Mutating a minibinder against a TipAS domain protein

The starting design is a helical minibinder of 80 residues that has no well-defined way of sitting on its target, a TipAS antibiotic-recognition domain-containing protein from Rothia nasimurium. All structures and outcomes here are computed predictions, not laboratory measurements.

Target sequence: MVAAIDTLMENEMTNKKLTLTEIGEVLGDANFASYQAEAEERYTGTDDWTISQQRTATWNQEDWAGYKNRAAELDGKLADAVRRNLPTDGTEAGELVHAHRQLLSEFFPVTPAKHYLISRGYVTDERFTSYYESQQPGLAQWLADAIEAEAEHAGVDLANPTWD

Starting design: SSNMLEEIRAMFMASPLMPLLIYMLRQIVILHRLEKEAKDPKEKEEFRKEKEELIEEFKEDNPPFGDLIDELEKLMAKSQ

Each step mutates the baseline, the best design so far, and its mutations carry forward only if they improve on it. Target residues are identified as such; all others are the binder's.

Problem: Do L5P, I30K and L75R reduce how well the binder holds onto the target?

Solution: No, the predicted hold is about the same. These mutations in helices 1, 2 and 4 all replace hydrophobic residues, but the binder finds no reliable placement with or without them. The starting design remains the baseline.

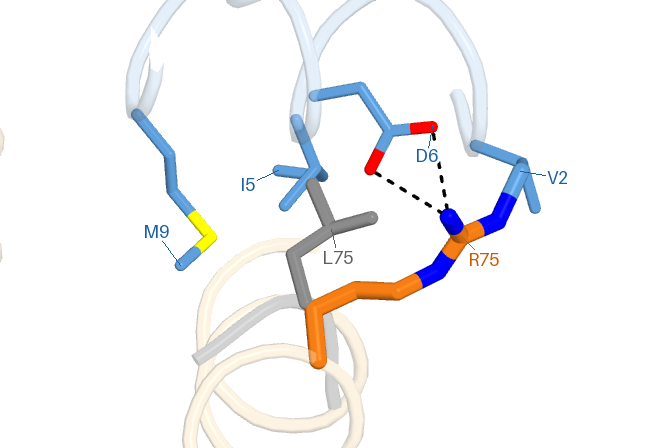
L75R near target I5, D6 and M9, with the old binder laid onto the new pose; old side chains are gray, new ones orange and target residues blue. Only one of the repeated predictions is pictured each time, with dashes for its possible hydrogen bonds; the discussion ignores those that don't recur across predictions.

Problem: So if I introduce R9M and S79N, does binding go down?

Solution: Yes, predicted binding drops. R9M removes a positive charge from helix 1, and S79N swaps polar residues near the chain's end. Neither design docks convincingly, so contacts cannot explain the drop.

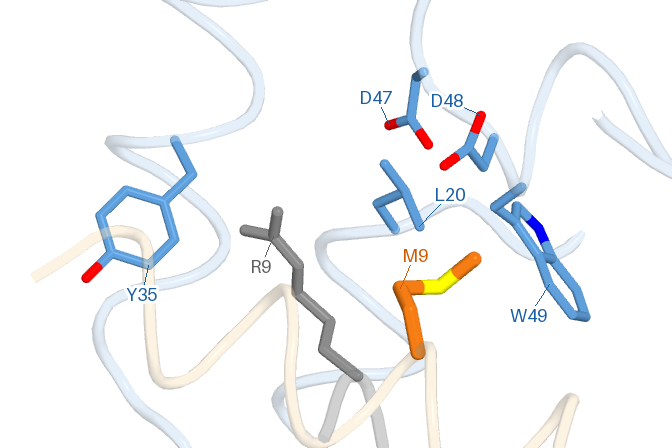
R9M with target Y35, D47, D48 and W49.

Problem: What does P16R do to the interaction with the target?

Solution: It is predicted to loosen it. The loop between helices 1 and 2 trades a compact, rigid proline for a long, charged side chain. Loss of rigidity may matter, though the placement is uncertain both before and after.

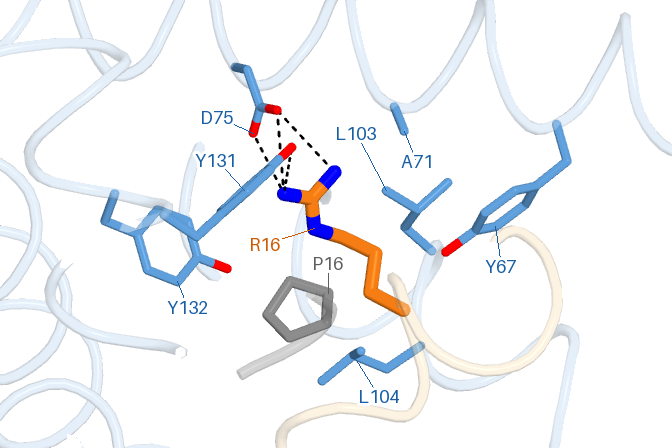
P16R with target Y67, D75, L103 and L104.

Problem: Is the interaction likely to be reinforced by P16L and L20Y?

Solution: No, it is predicted to be undermined. The loop proline becomes leucine while helix 2 gains an aromatic ring. With no dependable pose, neither mutation can be singled out, and both are dropped.

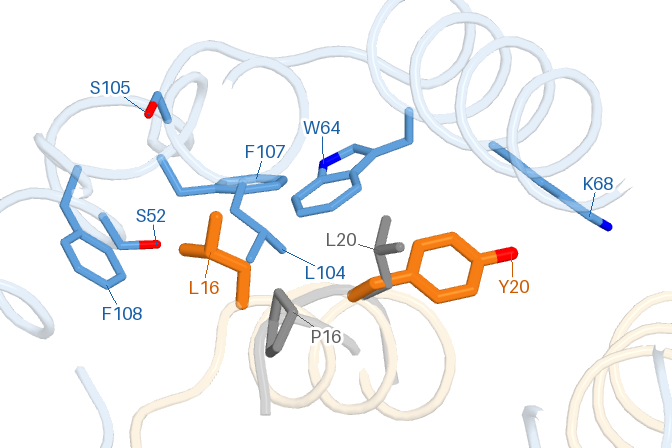
P16L and L20Y near target W64, K68, L104 and F107, with the old binder laid onto the new pose.

Problem: What's the binding verdict on R9K and L20Y?

Solution: Favorable: stronger predicted binding, and both enter the baseline. The binder now settles into a definite pose. K9 in helix 1 lies against target W49, and Y20 in helix 2 against target W64 and K68. Lysine's hydrocarbon stem and tyrosine's ring both suit such surfaces. The credit cannot be divided, and L20Y fared worse when paired with P16L.

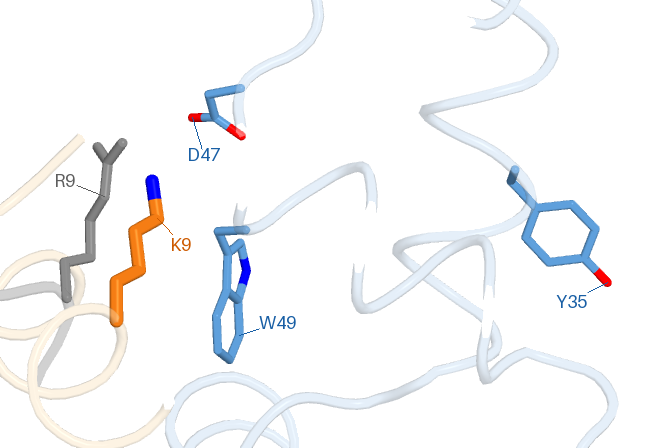
R9K with target Y35, D47 and W49.

Problem: If S15G went into the binder, would the complex be more or less stable?

Solution: Far less stable, by prediction. S15, in the loop after helix 1, rests against target Y122 and F128. With glycine, the binder no longer has a reliable pose. Removing the side chain probably empties a snug space and makes the loop too flexible.

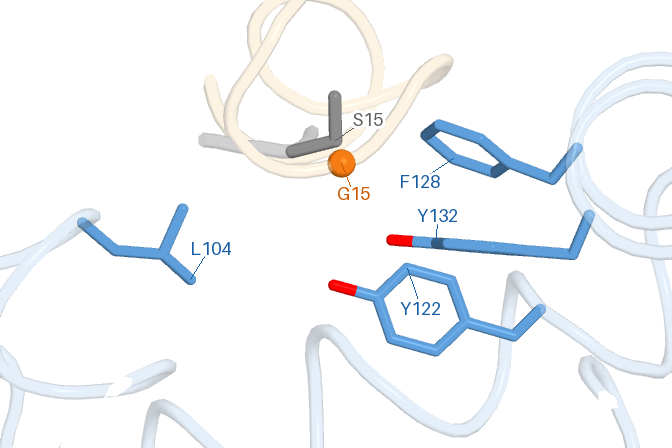
S15G with target Y122, F128 and Y132.

Problem: Does Q27K reduce how well the binder holds on?

Solution: No, the predicted hold is essentially unaffected. Q27 in helix 2 has no consistent partner, whereas lysine reaches target M13. The pose shifts, bringing L5 against target Y35 and M11 against target F128. The added contacts bring no clear benefit, so Q27 stays.

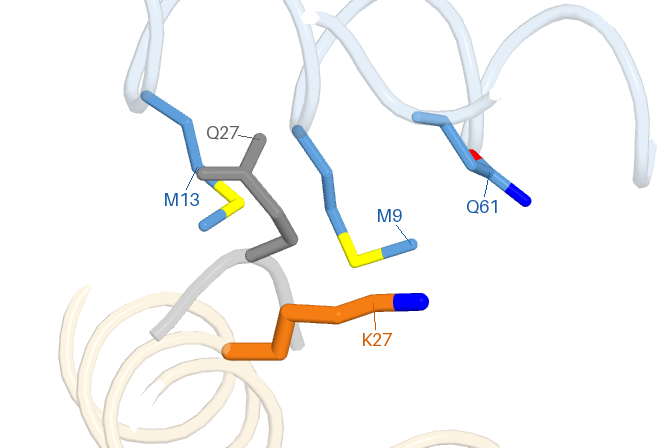
Q27K with target M9, M13 and Q61.

Problem: If I introduce F12D, E57D and F65Y, does binding go down?

Solution: Yes, predicted binding drops sharply, and the pose becomes uncertain. In the baseline, F12 in helix 1 nestles against target W49, S52 and F107, and loop residue F65 against target F128 and Y131. E57 in helix 3 makes no lasting contact. A charged aspartate among aromatic rings is a plausible culprit, but it is not tested alone.

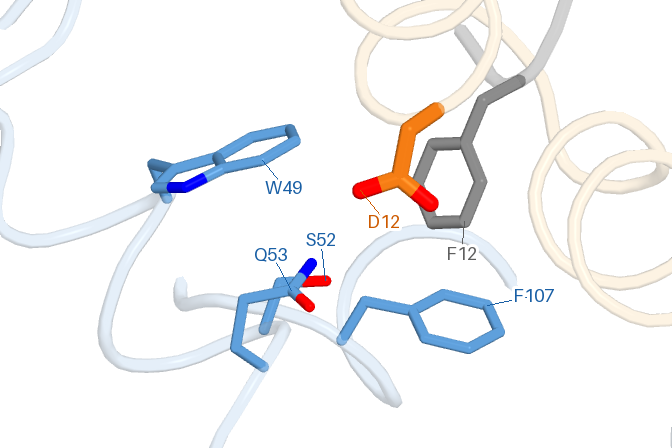
F12D with target W49, S52, Q53 and F107.

Problem: What does I22R do to the interaction?

Solution: It is predicted to tighten it, and R22 joins the baseline. Isoleucine here in helix 2 only grazes target L27. Arginine lies along target L27 and W49 and hydrogen-bonds to target Q53 and the backbone of target V26, so its long stem and polar tip appear to suit this mixed surface.

The pose also shifts. K9 gains a salt bridge to target E25, M11 meets target F128, and F12 leaves target S52 and F107 for target V26. These changes may contribute too.

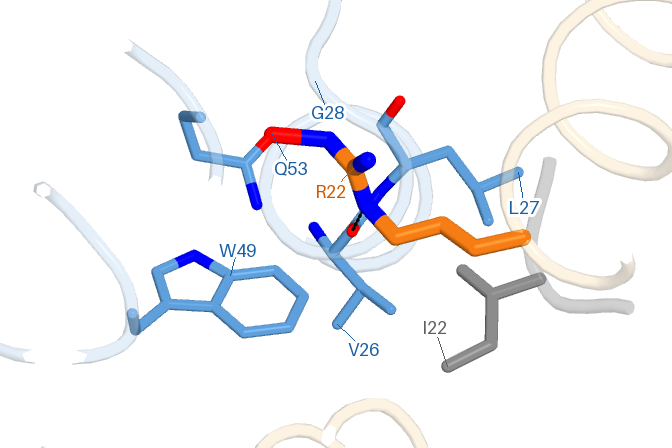
I22R with target V26, L27, W49 and Q53.

Problem: Is the interaction likely to be reinforced by M11G, L17M and R26Q?

Solution: Yes, it is predicted to be reinforced, and all three are kept. In helix 2, L17 contacts only target Y131, while the longer, flexible methionine also reaches target K68, A71 and A72.

The other mutations give up contacts. M11 in helix 1 lies against target R127 and F128, but glycine merely brushes the latter. R26 in helix 2 rests on target L27 and G28, while glutamine has no steady partner here. F12 also leaves target W49 as the pose shifts. M17's wider reach may explain the gain, although no variant isolates it.

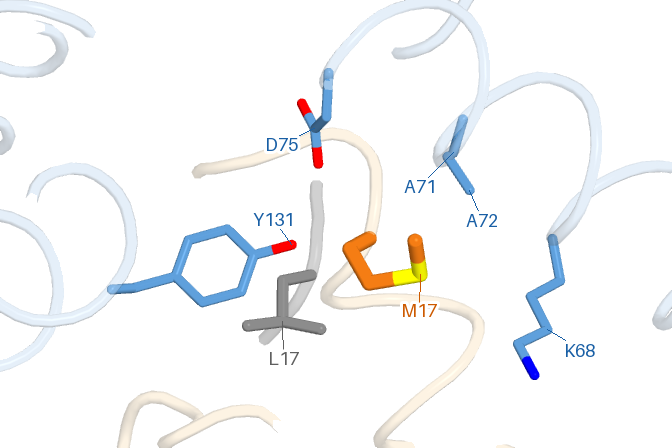
L17M with target K68, A71, A72 and Y131.

Problem: What's the binding verdict on S15H?

Solution: Unfavorable: much weaker predicted binding. S15 now touches target F128 and hydrogen-bonds to target Y132. Histidine presses against target Y122, Y131 and Y132 but loses that bond.

The binder shifts, parting M18 from target F128 and P64 from target R127, and breaking E57's salt bridge to target K68. New contacts from M4 and I8 to target T7, and from D61 to target K68, evidently do not compensate. Given the glycine result, this site seems to need a side chain, but a small one.

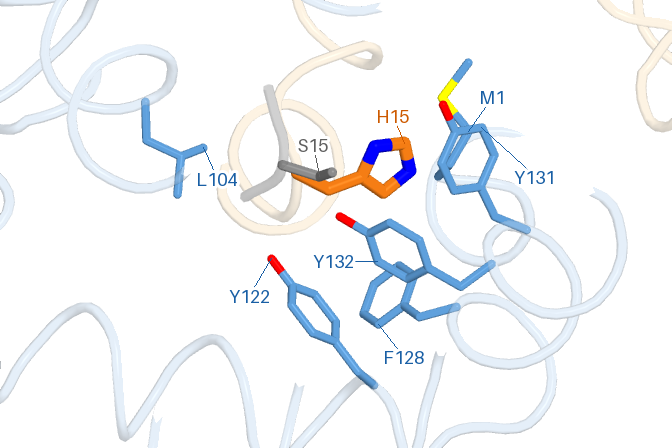
S15H with target Y122, F128, Y131 and Y132.

Problem: With A14L, would the complex be more or less stable?

Solution: Less stable, according to the prediction. At the end of helix 1, both alanine and leucine lie against target F128 and make a backbone hydrogen bond to target Y122. The unchanged partners do not explain the loss, but the pose shifts, suggesting that the extra bulk is awkward to fit. A14 stays.

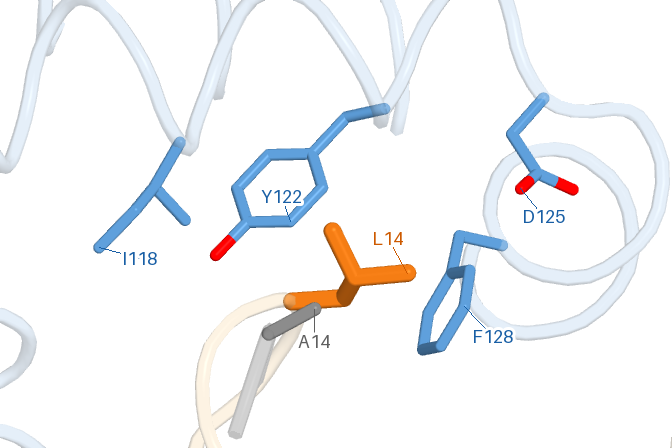
A14L with target I118, Y122 and F128.

Problem: Do D61E and F65I reduce the binder's hold on the target?

Solution: Yes, the predicted hold is greatly reduced. Both sit in the loop after helix 3. D61 only skims target Y131 and S134, whereas the longer glutamate forms a salt bridge with target K68. Isoleucine loses F65's contact with target R127. As the pose shifts, K9 leaves target W49, and M13 leaves target D48 and W49. The new salt bridge apparently cannot offset these losses.

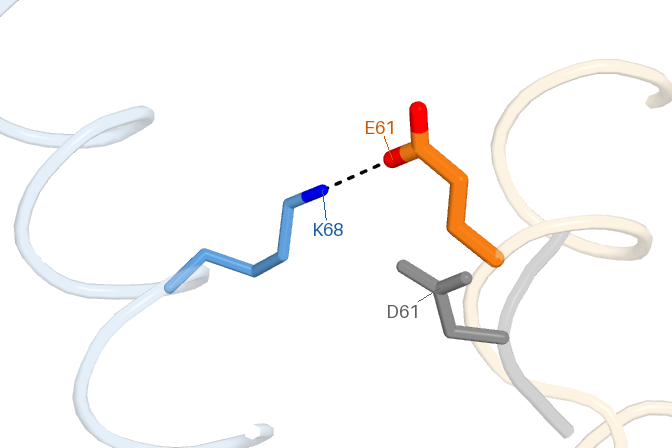
D61E with target K68, the old binder laid onto the new pose.

Problem: So if I introduce P16W, does binding go down?

Solution: Yes, predicted binding falls steeply, and no trustworthy pose remains. P16 tucks against target H100, L103 and L104, with its backbone hydrogen-bonded to target Y67. Tryptophan is hydrophobic too, but is probably too large for this pocket and cannot constrain the loop as proline does. The earlier arginine and leucine results fit that reading.

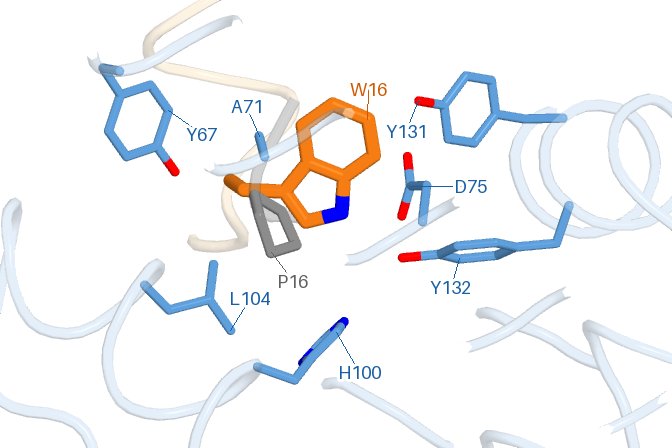
P16W near target Y67, H100 and L104, with the variant laid onto the earlier design's pose.

Problem: What do E6A and R22M do to the interaction?

Solution: They are predicted to loosen it greatly, and the binder adopts a different pose. Position 6 in helix 1 has no stable target contact either way. Methionine loses R22's contact with target W49 and its hydrogen bond to target Q53, finding no replacement. That loss is a likely cause, though an indirect effect of E6A cannot be excluded.

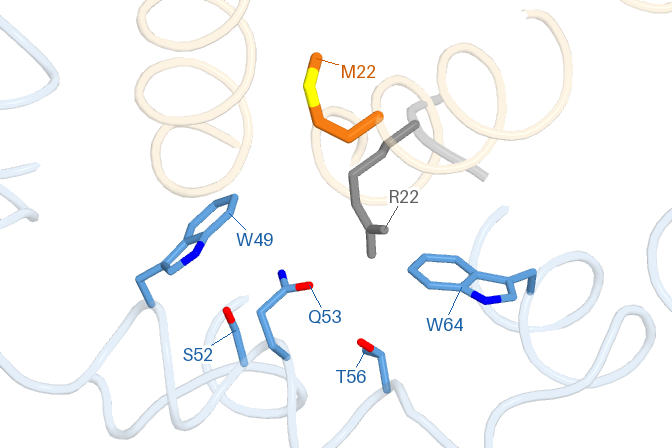
R22M with target W49, Q53 and W64.

Problem: Is the interaction likely to be reinforced by L72V and K74E?

Solution: Yes, reinforcement is predicted, and both helix 4 mutations enter the baseline. L72 has no regular target contact, and the smaller valine just grazes target I23 and L27. Position 74 reverses its charge without engaging the target, while F65 eases away from target R127. The contacts do not explain this gain; altered helix packing or overall charge might.

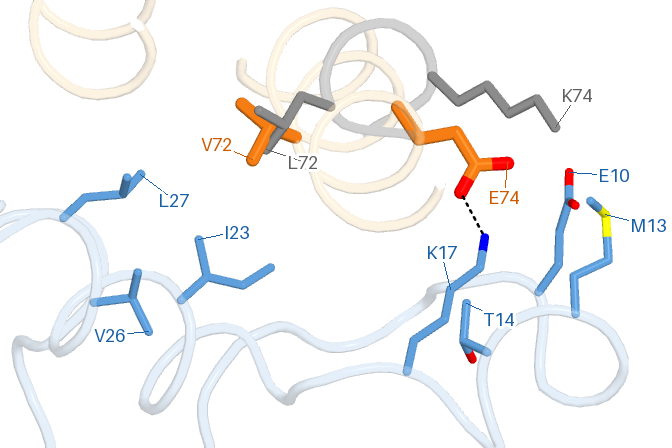
K74E and L72V with target K17, I23, V26 and L27.

Problem: What's the binding verdict on G11D, P16F and F65N?

Solution: Unfavorable: far weaker predicted binding, with no settled pose. In the baseline, G11 lightly touches target F128, and F65 lightly touches target R127 and F128. Both become polar, while phenylalanine replaces the proline seated against target H100, L103 and L104. P16F is the chief suspect, given the tryptophan result, but the others may contribute.

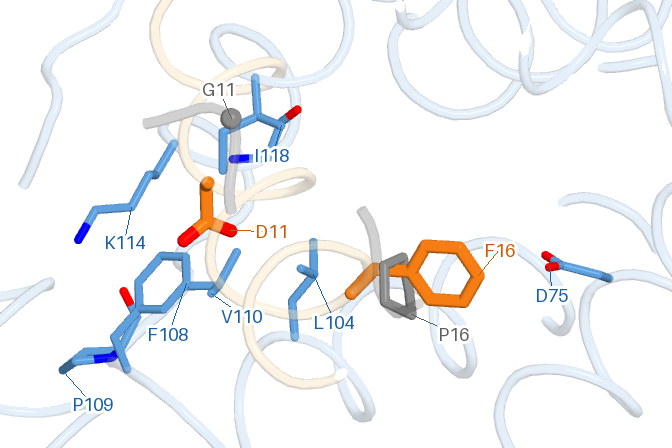
P16F and G11D near target L104, F108 and I118, with the variant laid onto the earlier design's pose.

Problem: With R22L and D61Y, would the complex be more or less stable?

Solution: About equally stable in the prediction, so neither is kept. Leucine gives up R22's hydrogen bonds but sits against target V26 and W49. Y61 brushes target K68 and Y131, where D61 brushes target Y131 and S134. N62 gains hydrogen bonds to target S130 and S134, F65 returns to target R127, and M18 leaves target Y131. Arginine is thus replaceable in this combination, perhaps because leucine keeps the W49 contact that methionine loses, or because the loop compensates.

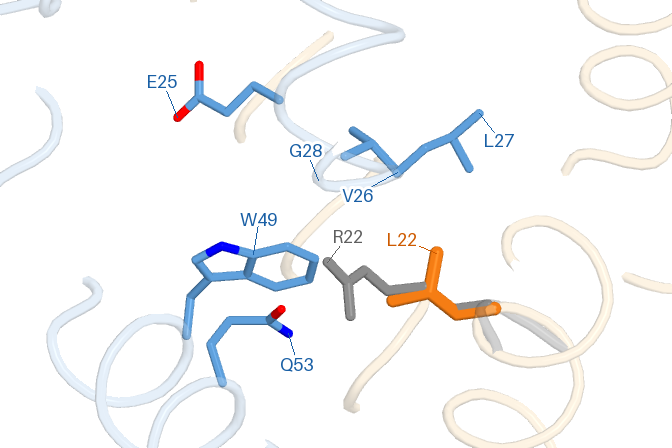
R22L with target V26, W49 and Q53.

The best design overall carries R9K, M11G, L17M, L20Y, I22R, R26Q, L72V and K74E. It has a well-defined modelled interface and is predicted to bind far better than the start.

Final design: SSNMLEEIKAGFMASPMMPYLRYMLQQIVILHRLEKEAKDPKEKEEFRKEKEELIEEFKEDNPPFGDLIDEVEELMAKSQ

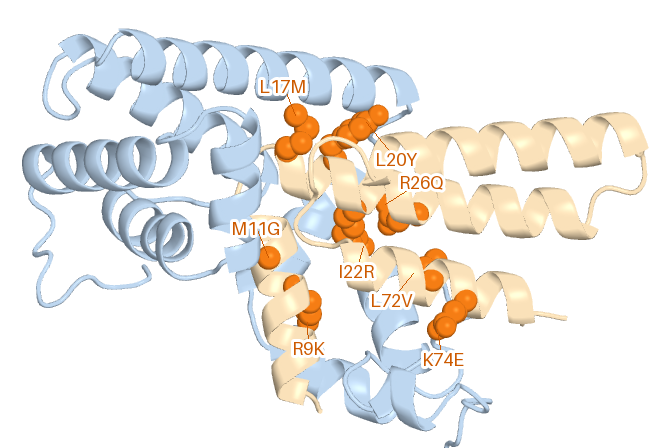
The final complex, with the target pale blue, the binder pale orange and side chains that differ from the start as orange spheres.

Against this target, the predictions favor a compact turn between helices 1 and 2: a small A14 beside target Y122 and F128, a small polar S15 hydrogen-bonded to target Y132, and a rigid P16 against target H100, L103 and L104.

Around that turn, the modelled interface is largely hydrophobic. I8 and F12 cover target V26, M13 meets target W49 and F108, and M17 reaches target K68, A71 and A72. M18 and P64 rest on target F128 and Y131, while P19, Y20 and Y23 gather around target W64. Position 22 seems to need a side chain that stays against target W49, with arginine best supported. Salt bridges join K9 to target E25 and E57 to target K68. Many of these residues are never varied alone, so their individual importance is less certain.

The predictions argue against enlarging A14 or S15, removing the S15 side chain, or replacing P16. More tentatively, they disfavor a charge at position 12 and substitutions at F65. An added contact is no guarantee of better predicted binding, especially when the binder shifts and gives up contacts it already has.